# Minibinder substitutions against a Thermofilum AbiEii/AbiGii protein

The target is a nucleotidyl transferase AbiEii/AbiGii toxin family protein from Thermofilum.

Target sequence: MLKPISVRLDEPLYGIPIVYLWGLDLKEALAEKLRAFYVRKSPRDLYDAWFLIHRGISIDLGLLEAKLQFYNLSFSTEEFFSAVTQIEDSWRAEMEPLIIGSLPSISEVKNTFLQVLGK

Starting binder: QYYRLIREMKKLLKKSGNPELSELAQELFVIYDAASDYIDFYFDPEDREAAREELDKRFVKQMEKLFEKVEKSIKAQEAQ

The predicted pose of the binder on its target:
């Protein structure tokens, strides 16, 4: 579906330009993380999606739906939040060793997705 | 090799305590992981090795530059 990708890493590329690794734009990266979380329910994928949204990236629902159709799935907001609930108890234990700075609470993460998906 | 670099960078970032450098490193890790997953999922098997090698080369280059910034930050703290 999404081919080809060319990645551009430019220096001094701290911030947005570094995100063009292999031509992958941030909207596609966000959709990819949401697809991965929806399918495999890894807290890391949810965090990465939250991180990208926190940096101002909007969810492209059309792209997310297209990625999920590869799995014969469609996006359900109810199923998404059910998946979030499934990983709540393990959120801090799994994520805290992986995150260098502050780890948002799972409640903060849920509130972010309620705002961006509830509209 | 580069996984060891990632692990060492995380140790240094915890020691530095610099929120700007920590956020930058987190961004780089997120981007790398997304690109790595994309290669694994969308690339044909015969193309993955070359694509991963190029991704890792670019990632290591950026990590080394970040490593230098983090070390400078730690040394500045120790000089206080």
């Amino acid at each position: 579906m999404l081919k080809p990708i060319s990645v551009r890493l430019d220096e001094p590329l701290y911030g947005i330009p570094i995100v063009y690794l292999w031509g992958l734009d941030l909207k596609e990266a966000l959709a990819e993380k949401l697809r991965a979380f929806y399918v495999r329910k890894s807290p890391r994928d949810l965090y990465d999606a939250w991180f990208l949204i926190h940096r101002g990236i909007s969810i492209d629902l059309g792209l997310l739906e297209a990625k999920l159709q590869f799995y014969n799935l469609s996006f359900s907001t109810e199923e998404f939040f059910s998946a979030v609930t499934q990983i709540e108890d393990s959120w801090r234990a799994e994520m805290e060793p992986l995150i260098i700075g502050s780890l948002p609470s799972i409640s903060e993460v849920k509130n972010t997705f309620l705002q961006v998906l509830g509209k | 090799q580069y996984y060891r670099l990632i692990r060492e960078m995380k140790k240094l970032l915890k020691k530095s305590g610099n929120p700007e450098l920590s956020e930058l490193a987190q961004e780089l890790f997120v981007i790398y992981d997304a690109a790595s997953d994309y290669i694994d999922f969308y690339f044909d098997p015969e193309d993955r090795e070359a694509a991963r090698e190029e991704l890792d080369k670019r990632f290591v280059k950026q990590m080394e530059k970040l490593f230098e910034k983090v070390e400078k930050s730690i040394k500045a703290q120790e000089a206080q």

All structures and binding effects described here come from computation rather than measurement.

## Phe43Tyr

Computed against the starting binder, Phe43Tyr is flat for binding. This loop position has no steady partner as phenylalanine, while tyrosine rests against target Trp22 without evident benefit. The start remains the running best.

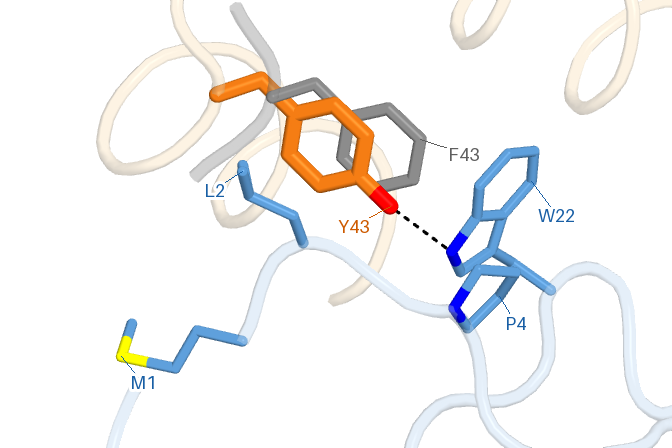
Phe43Tyr with target Met1, Leu2 and Trp22, the old side chain in gray, the new in orange and the target in blue. In every panel, a dashed line is a polar contact in that particular model; only those that persist from model to model count as bonds in the text.

## Val30Tyr+Ile31Tyr+Arg58Met

In silico, the affinity of Val30Tyr+Ile31Tyr+Arg58Met falls far below the running best. Previously, Val30 fits against target Asp48, Phe51 and Leu52, Ile31 against target Val19 and Leu21, and Arg58 hydrogen-bonds to target Val7's backbone. The variant has no reliable pose; adjacent tyrosines may simply be too bulky.

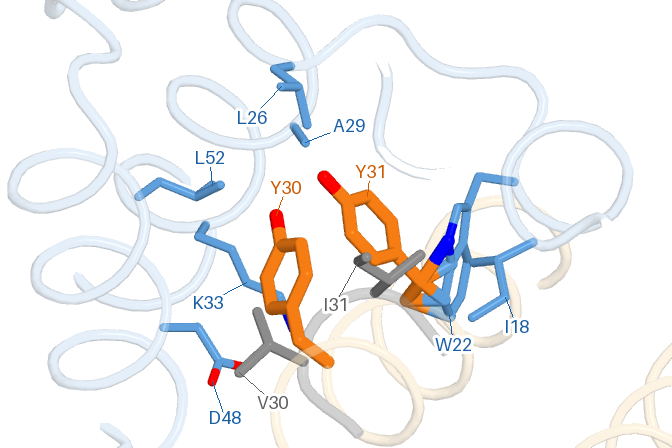
Val30Tyr+Ile31Tyr with target Leu26, Asp48 and Leu52.

## Lys10Val+Ala25Val+Phe29Glu+Phe41Tyr

Lys10Val+Ala25Val+Phe29Glu+Phe41Tyr seems to hurt predicted binding. Positions 10, 25 and 29 all lose touch with target Ile100, and Tyr41 trades target Phe70 for Arg35 and Tyr71 as the binder shifts. Stripping nonpolar cover from that isoleucine is a plausible cost.

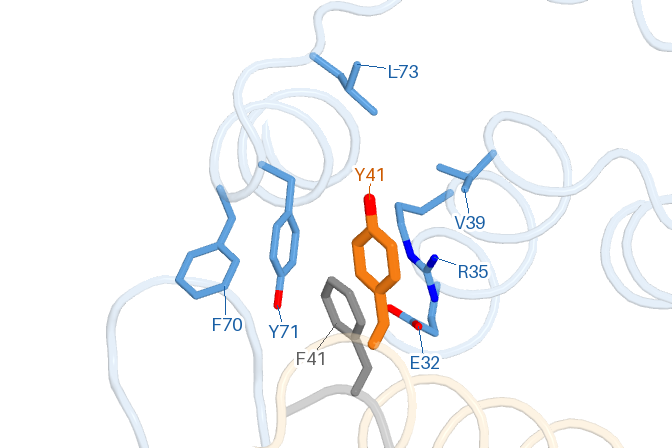
Phe41Tyr with target Arg35, Phe70 and Tyr71.

## Ala34Gly+Leu55Ala+Gln62Glu

Computed against the running best, Ala34Gly+Leu55Ala+Gln62Glu is negative for binding, and its placement is uncertain. Ala34 originally grazes target Ala29, Leu55 lies against target Trp22, and Gln62 brushes target Glu11. Glycine may loosen helix 2, alanine offers less packing, and glutamate could repel the nearby acid.

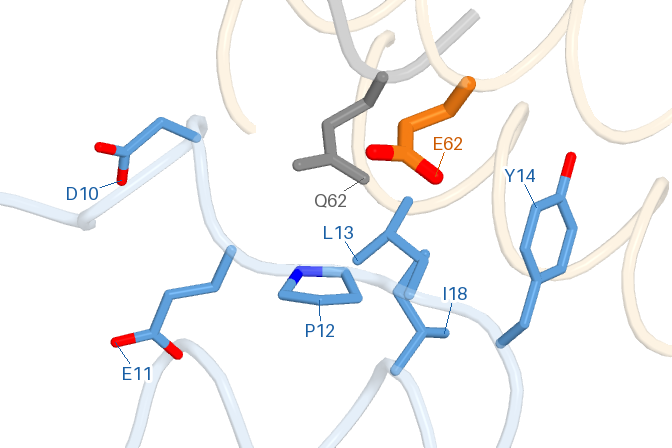
Gln62Glu with target Asp10, Glu11 and Leu13.

## Ile6Leu

In silico, Ile6Leu improves affinity over the running best. Isoleucine on helix 1 has no steady partner, whereas leucine meets target Leu98 and Ile100. Branching farther from the backbone probably lets it reach this hydrophobic patch. The design becomes the running best.

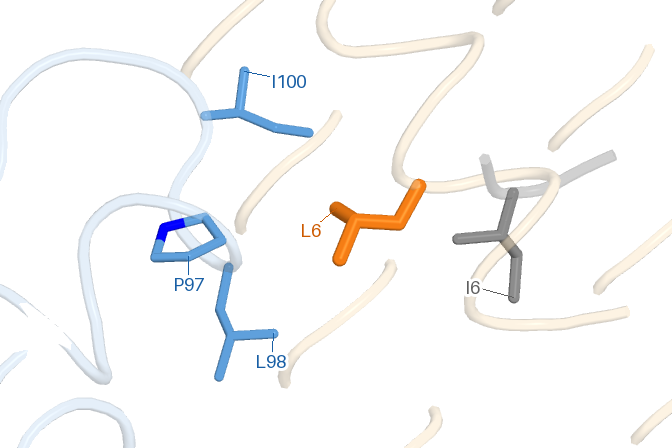
Ile6Leu with target Pro97, Leu98 and Ile100.

## Tyr3Leu+Leu13Lys+Ile31Met+Lys69Met

Tyr3Leu+Leu13Lys+Ile31Met+Lys69Met appears to weaken modelled binding. Position 3 loses target Leu98, and Lys13 keeps target Ile100 but brings a charge toward it. In the shifted pose, Met31 retains target Leu26 and Met69 finds target Ile16, apparently without compensating.

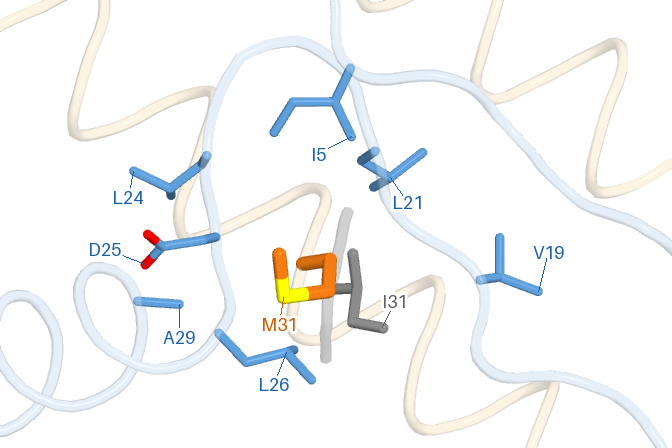
Ile31Met with target Leu24, Leu26 and Ala29.

## Glu27Val+Arg58Asn+Gln62Tyr

For Glu27Val+Arg58Asn+Gln62Tyr, the computed effect on binding is negative. Position 27 keeps target Phe51 but gives up a salt bridge to target Arg8, and position 58 loses target Ile18. Tyr62 gains packing along target Val19 to Leu21, yet the binder moves and its Tyr42 loses a hydrogen bond to target Glu32. No single cause stands out.

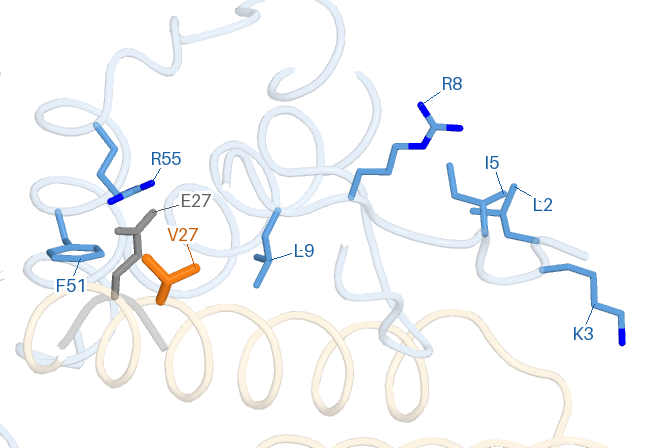
Glu27Val with target Arg8, Leu9, Phe51 and Arg55.

## Glu20Lys+Gln26Met+Tyr42Thr

The predicted affinity of Glu20Lys+Gln26Met+Tyr42Thr rises above the running best. Met26 replaces a hydrogen bond to target Ile100's backbone with packing on that residue, while keeping target Tyr47, Phe51 and Ile99. Such nonpolar surroundings should suit methionine.

Position 20 has no steady contact either way. Thr42 gives up hydrogen bonds to target Glu32 and Lys67, and binder Asp37 and Phe41 settle against Glu32 as the pose adjusts. The contributions cannot be separated, and all three substitutions carry forward.

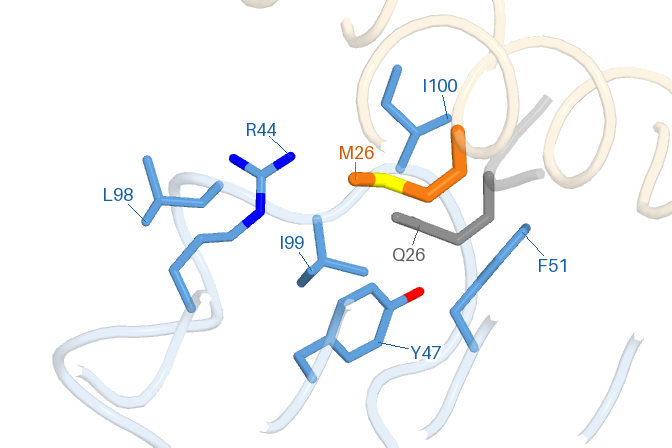
Gln26Met with target Tyr47, Phe51, Ile99 and Ile100.

## Leu6Asn+Ser22Asp+Glu23Phe+Ser73Ala

Leu6Asn+Ser22Asp+Glu23Phe+Ser73Ala seems neutral for predicted binding. Asn6 exchanges hydrophobic packing for a hydrogen bond to target Leu98's backbone. Asp22 draws closer to target Ile100, Phe23 to target Phe51 and Arg55, and position 73 stays unengaged. Gains and losses may cancel, and the running best stands.

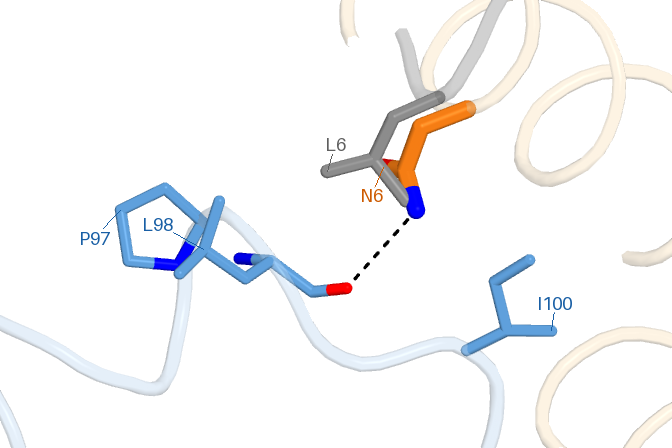
Leu6Asn with target Pro97, Leu98 and Ile100.

## Val30Lys+Ile31Val+Asp33Ser+Tyr38Asn

Computed against the running best, Val30Lys+Ile31Val+Asp33Ser+Tyr38Asn is strongly negative for binding, with no dependable pose. Lysine puts a long, charged chain where valine fits against target Phe51 and Leu52. The other changes shrink side chains touching target Leu26 and Leu24 and remove a salt bridge to target Lys33. Any of these could contribute.

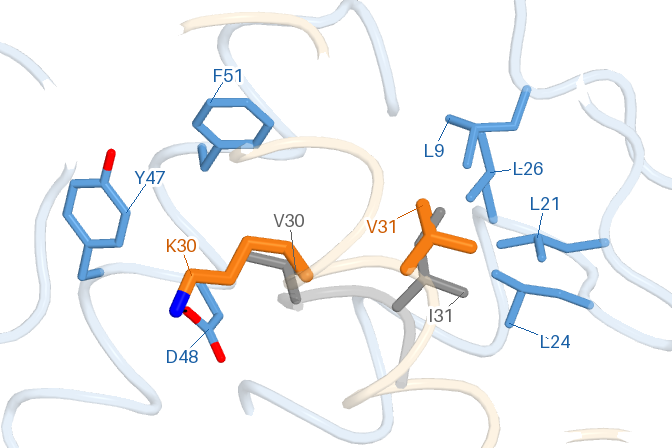
Val30Lys+Ile31Val with target Leu26, Asp48 and Phe51.

## Tyr2Lys+Tyr38Phe+Phe41Tyr

In silico, affinity declines sharply with Tyr2Lys+Tyr38Phe+Phe41Tyr. Position 2 loses its hydrogen bond to target Arg44, which may repel lysine. As the pose shifts, Phe38 loses target Leu24 and only skims target Glu28, while Tyr41 retains just target Arg35 and Tyr71. Even conservative aromatic swaps may be disruptive here, though neither is isolated.

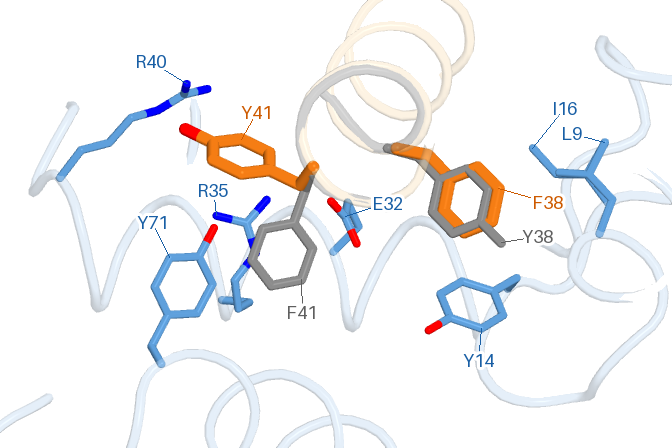
Tyr38Phe+Phe41Tyr with target Glu32, Arg35 and Tyr71, the old binder overlaid on the new pose.

## Phe43Tyr on the updated binder

Phe43Tyr again seems to leave predicted binding unchanged. This time neither ring holds a steady target contact, so the hydroxyl appears to have little to offer.

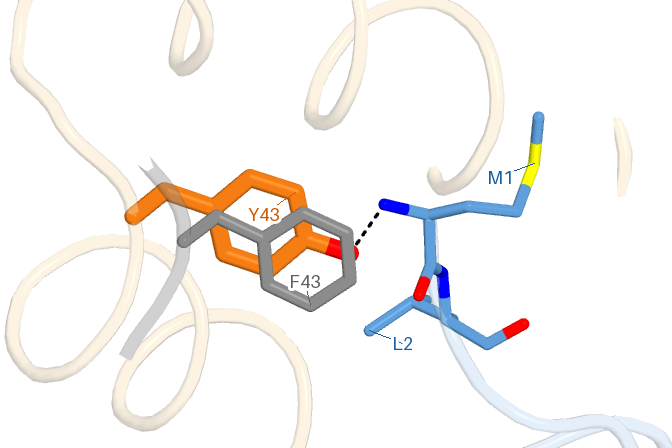
Phe43Tyr with target Met1 and Leu2.

## Asn18Thr+Phe41Leu+Phe43Leu

The computed outcome of Asn18Thr+Phe41Leu+Phe43Leu is flat for binding. Position 18 loses a faint contact with target Tyr14, and position 43 remains unengaged. Leu41 only grazes the site that phenylalanine fills, but binder Thr42 gains hydrogen bonds to target Glu32 and Arg35, perhaps offsetting the loss. The running best is kept.

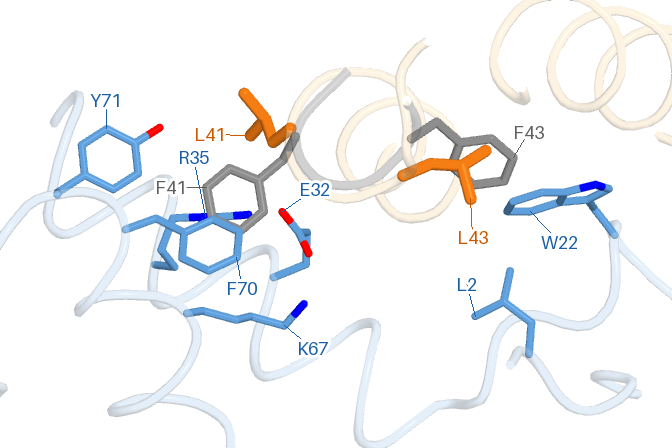
Phe41Leu+Phe43Leu with target Leu2, Glu32, Arg35 and Tyr71.

## Leu21Glu+Phe41Leu+Gln62Gly

Modelled affinity for Leu21Glu+Phe41Leu+Gln62Gly declines relative to the running best. Binder position 21 loses target Tyr14, position 62 loses target Leu21, and Leu41 again makes only light contact. Because the previous design tolerates Leu41, the other two substitutions are likelier causes, although Thr42's new bonds do not recur.

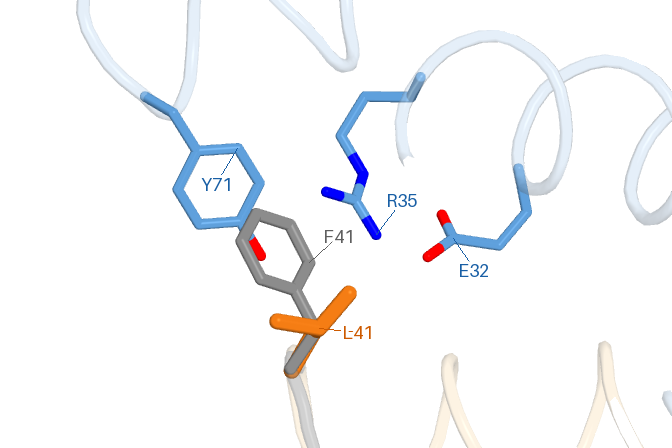
Phe41Leu with target Glu32, Arg35 and Tyr71, the old binder overlaid on the new pose.

## Leu24Ile+Glu27Leu+Asp33Ser+Arg58Gln

Leu24Ile+Glu27Leu+Asp33Ser+Arg58Gln seems to help predicted binding. Position 24 moves from target Ile16 to Leu9. Leu27 surrenders a salt bridge to target Arg55 but packs against it, along with target Val7 and Phe51. Position 58 stays on target Trp22.

Asp33 pairs with target Lys33 but also sits near target Asp45 and Asp48. Serine hydrogen-bonds to Lys33 and Asp48, plausibly relieving that repulsion. It also appears in an earlier, much weaker design, so its benefit is unproven alone. All four substitutions enter the running best.

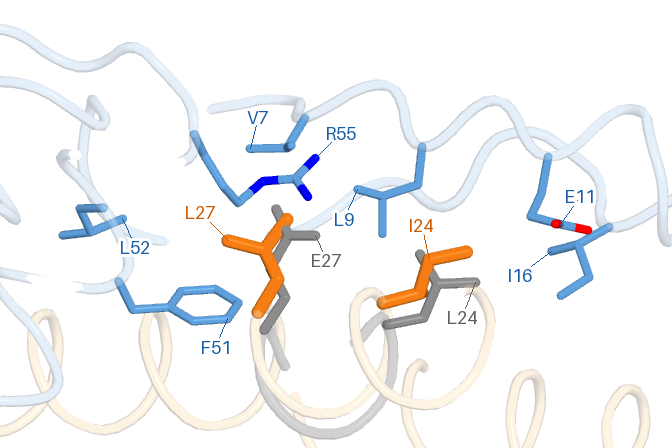
Leu24Ile+Glu27Leu with target Val7, Leu9, Phe51 and Arg55.

## Val30Ile+Ala34His+Gln58Arg

Computed against the running best, Val30Ile+Ala34His+Gln58Arg is strongly negative for binding. Ile30 loses target Leu52, His34 trades target Lys33 for Leu24 and Glu32, and Arg58 leaves target Trp22 for Tyr20's backbone. Binder Leu28 and Ile31 also lose packing. Since earlier running bests carry Arg58, crowding at positions 30 and 34 is the likelier explanation.

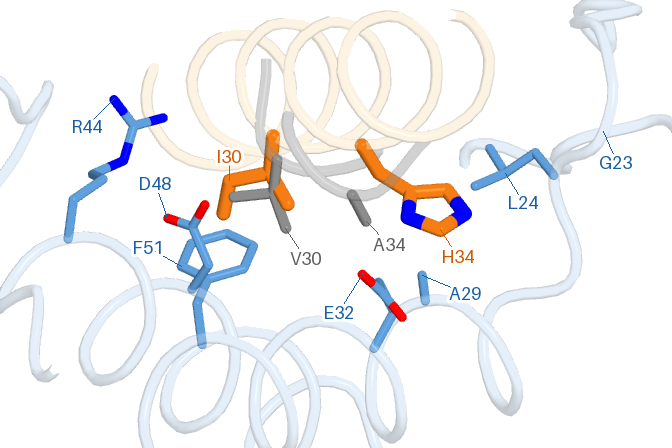
Val30Ile+Ala34His with target Ala29, Glu32, Asp48 and Phe51.

## The resulting binder and the target's preferences

The best design overall carries Ile6Leu+Glu20Lys+Leu24Ile+Gln26Met+Glu27Leu+Asp33Ser+Tyr42Thr+Arg58Gln. It has a confidently modelled interface and is predicted to bind far better than the start.

Final binder: QYYRLLREMKKLLKKSGNPKLSEIAMLLFVIYSAASDYIDFTFDPEDREAAREELDKQFVKQMEKLFEKVEKSIKAQEAQ

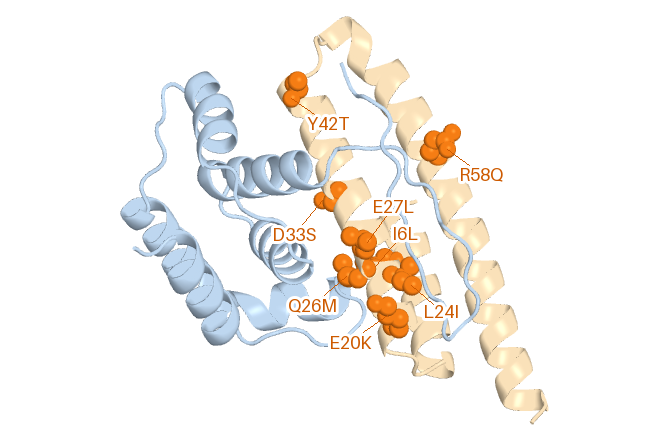
The final complex, with the target in pale blue, the binder in pale orange and substituted side chains as orange spheres.

The predictions favor nonpolar cover over target Leu98 to Ile100, supplied by binder Tyr3, Leu6, Leu13, Met26, Phe29 and the stem of Lys10. Leu6 is the only gain isolated by a single substitution. Along helix 2, they favor Met26 and Leu27 against target Phe51, Ile31 against target Leu26, and compact residues at 30 and 34.

At the charged patch, the favored arrangement has neutral Ser33 between target Lys33 and Asp48, with Asp37 pairing with target Lys33 and Arg40. Tyr2, Tyr38 and Phe41 are worth retaining, though Leu41 can be tolerated, as are Leu21 and Gln62 against the target's loop residues. Position 43 appears permissive.

Designs that enlarge positions 30 or 34, uncover target Ile100, put tyrosine at 41 or introduce helix glycines all fare worse in the predictions. Each of those changes comes bundled with others, so they are cautions rather than firm rules.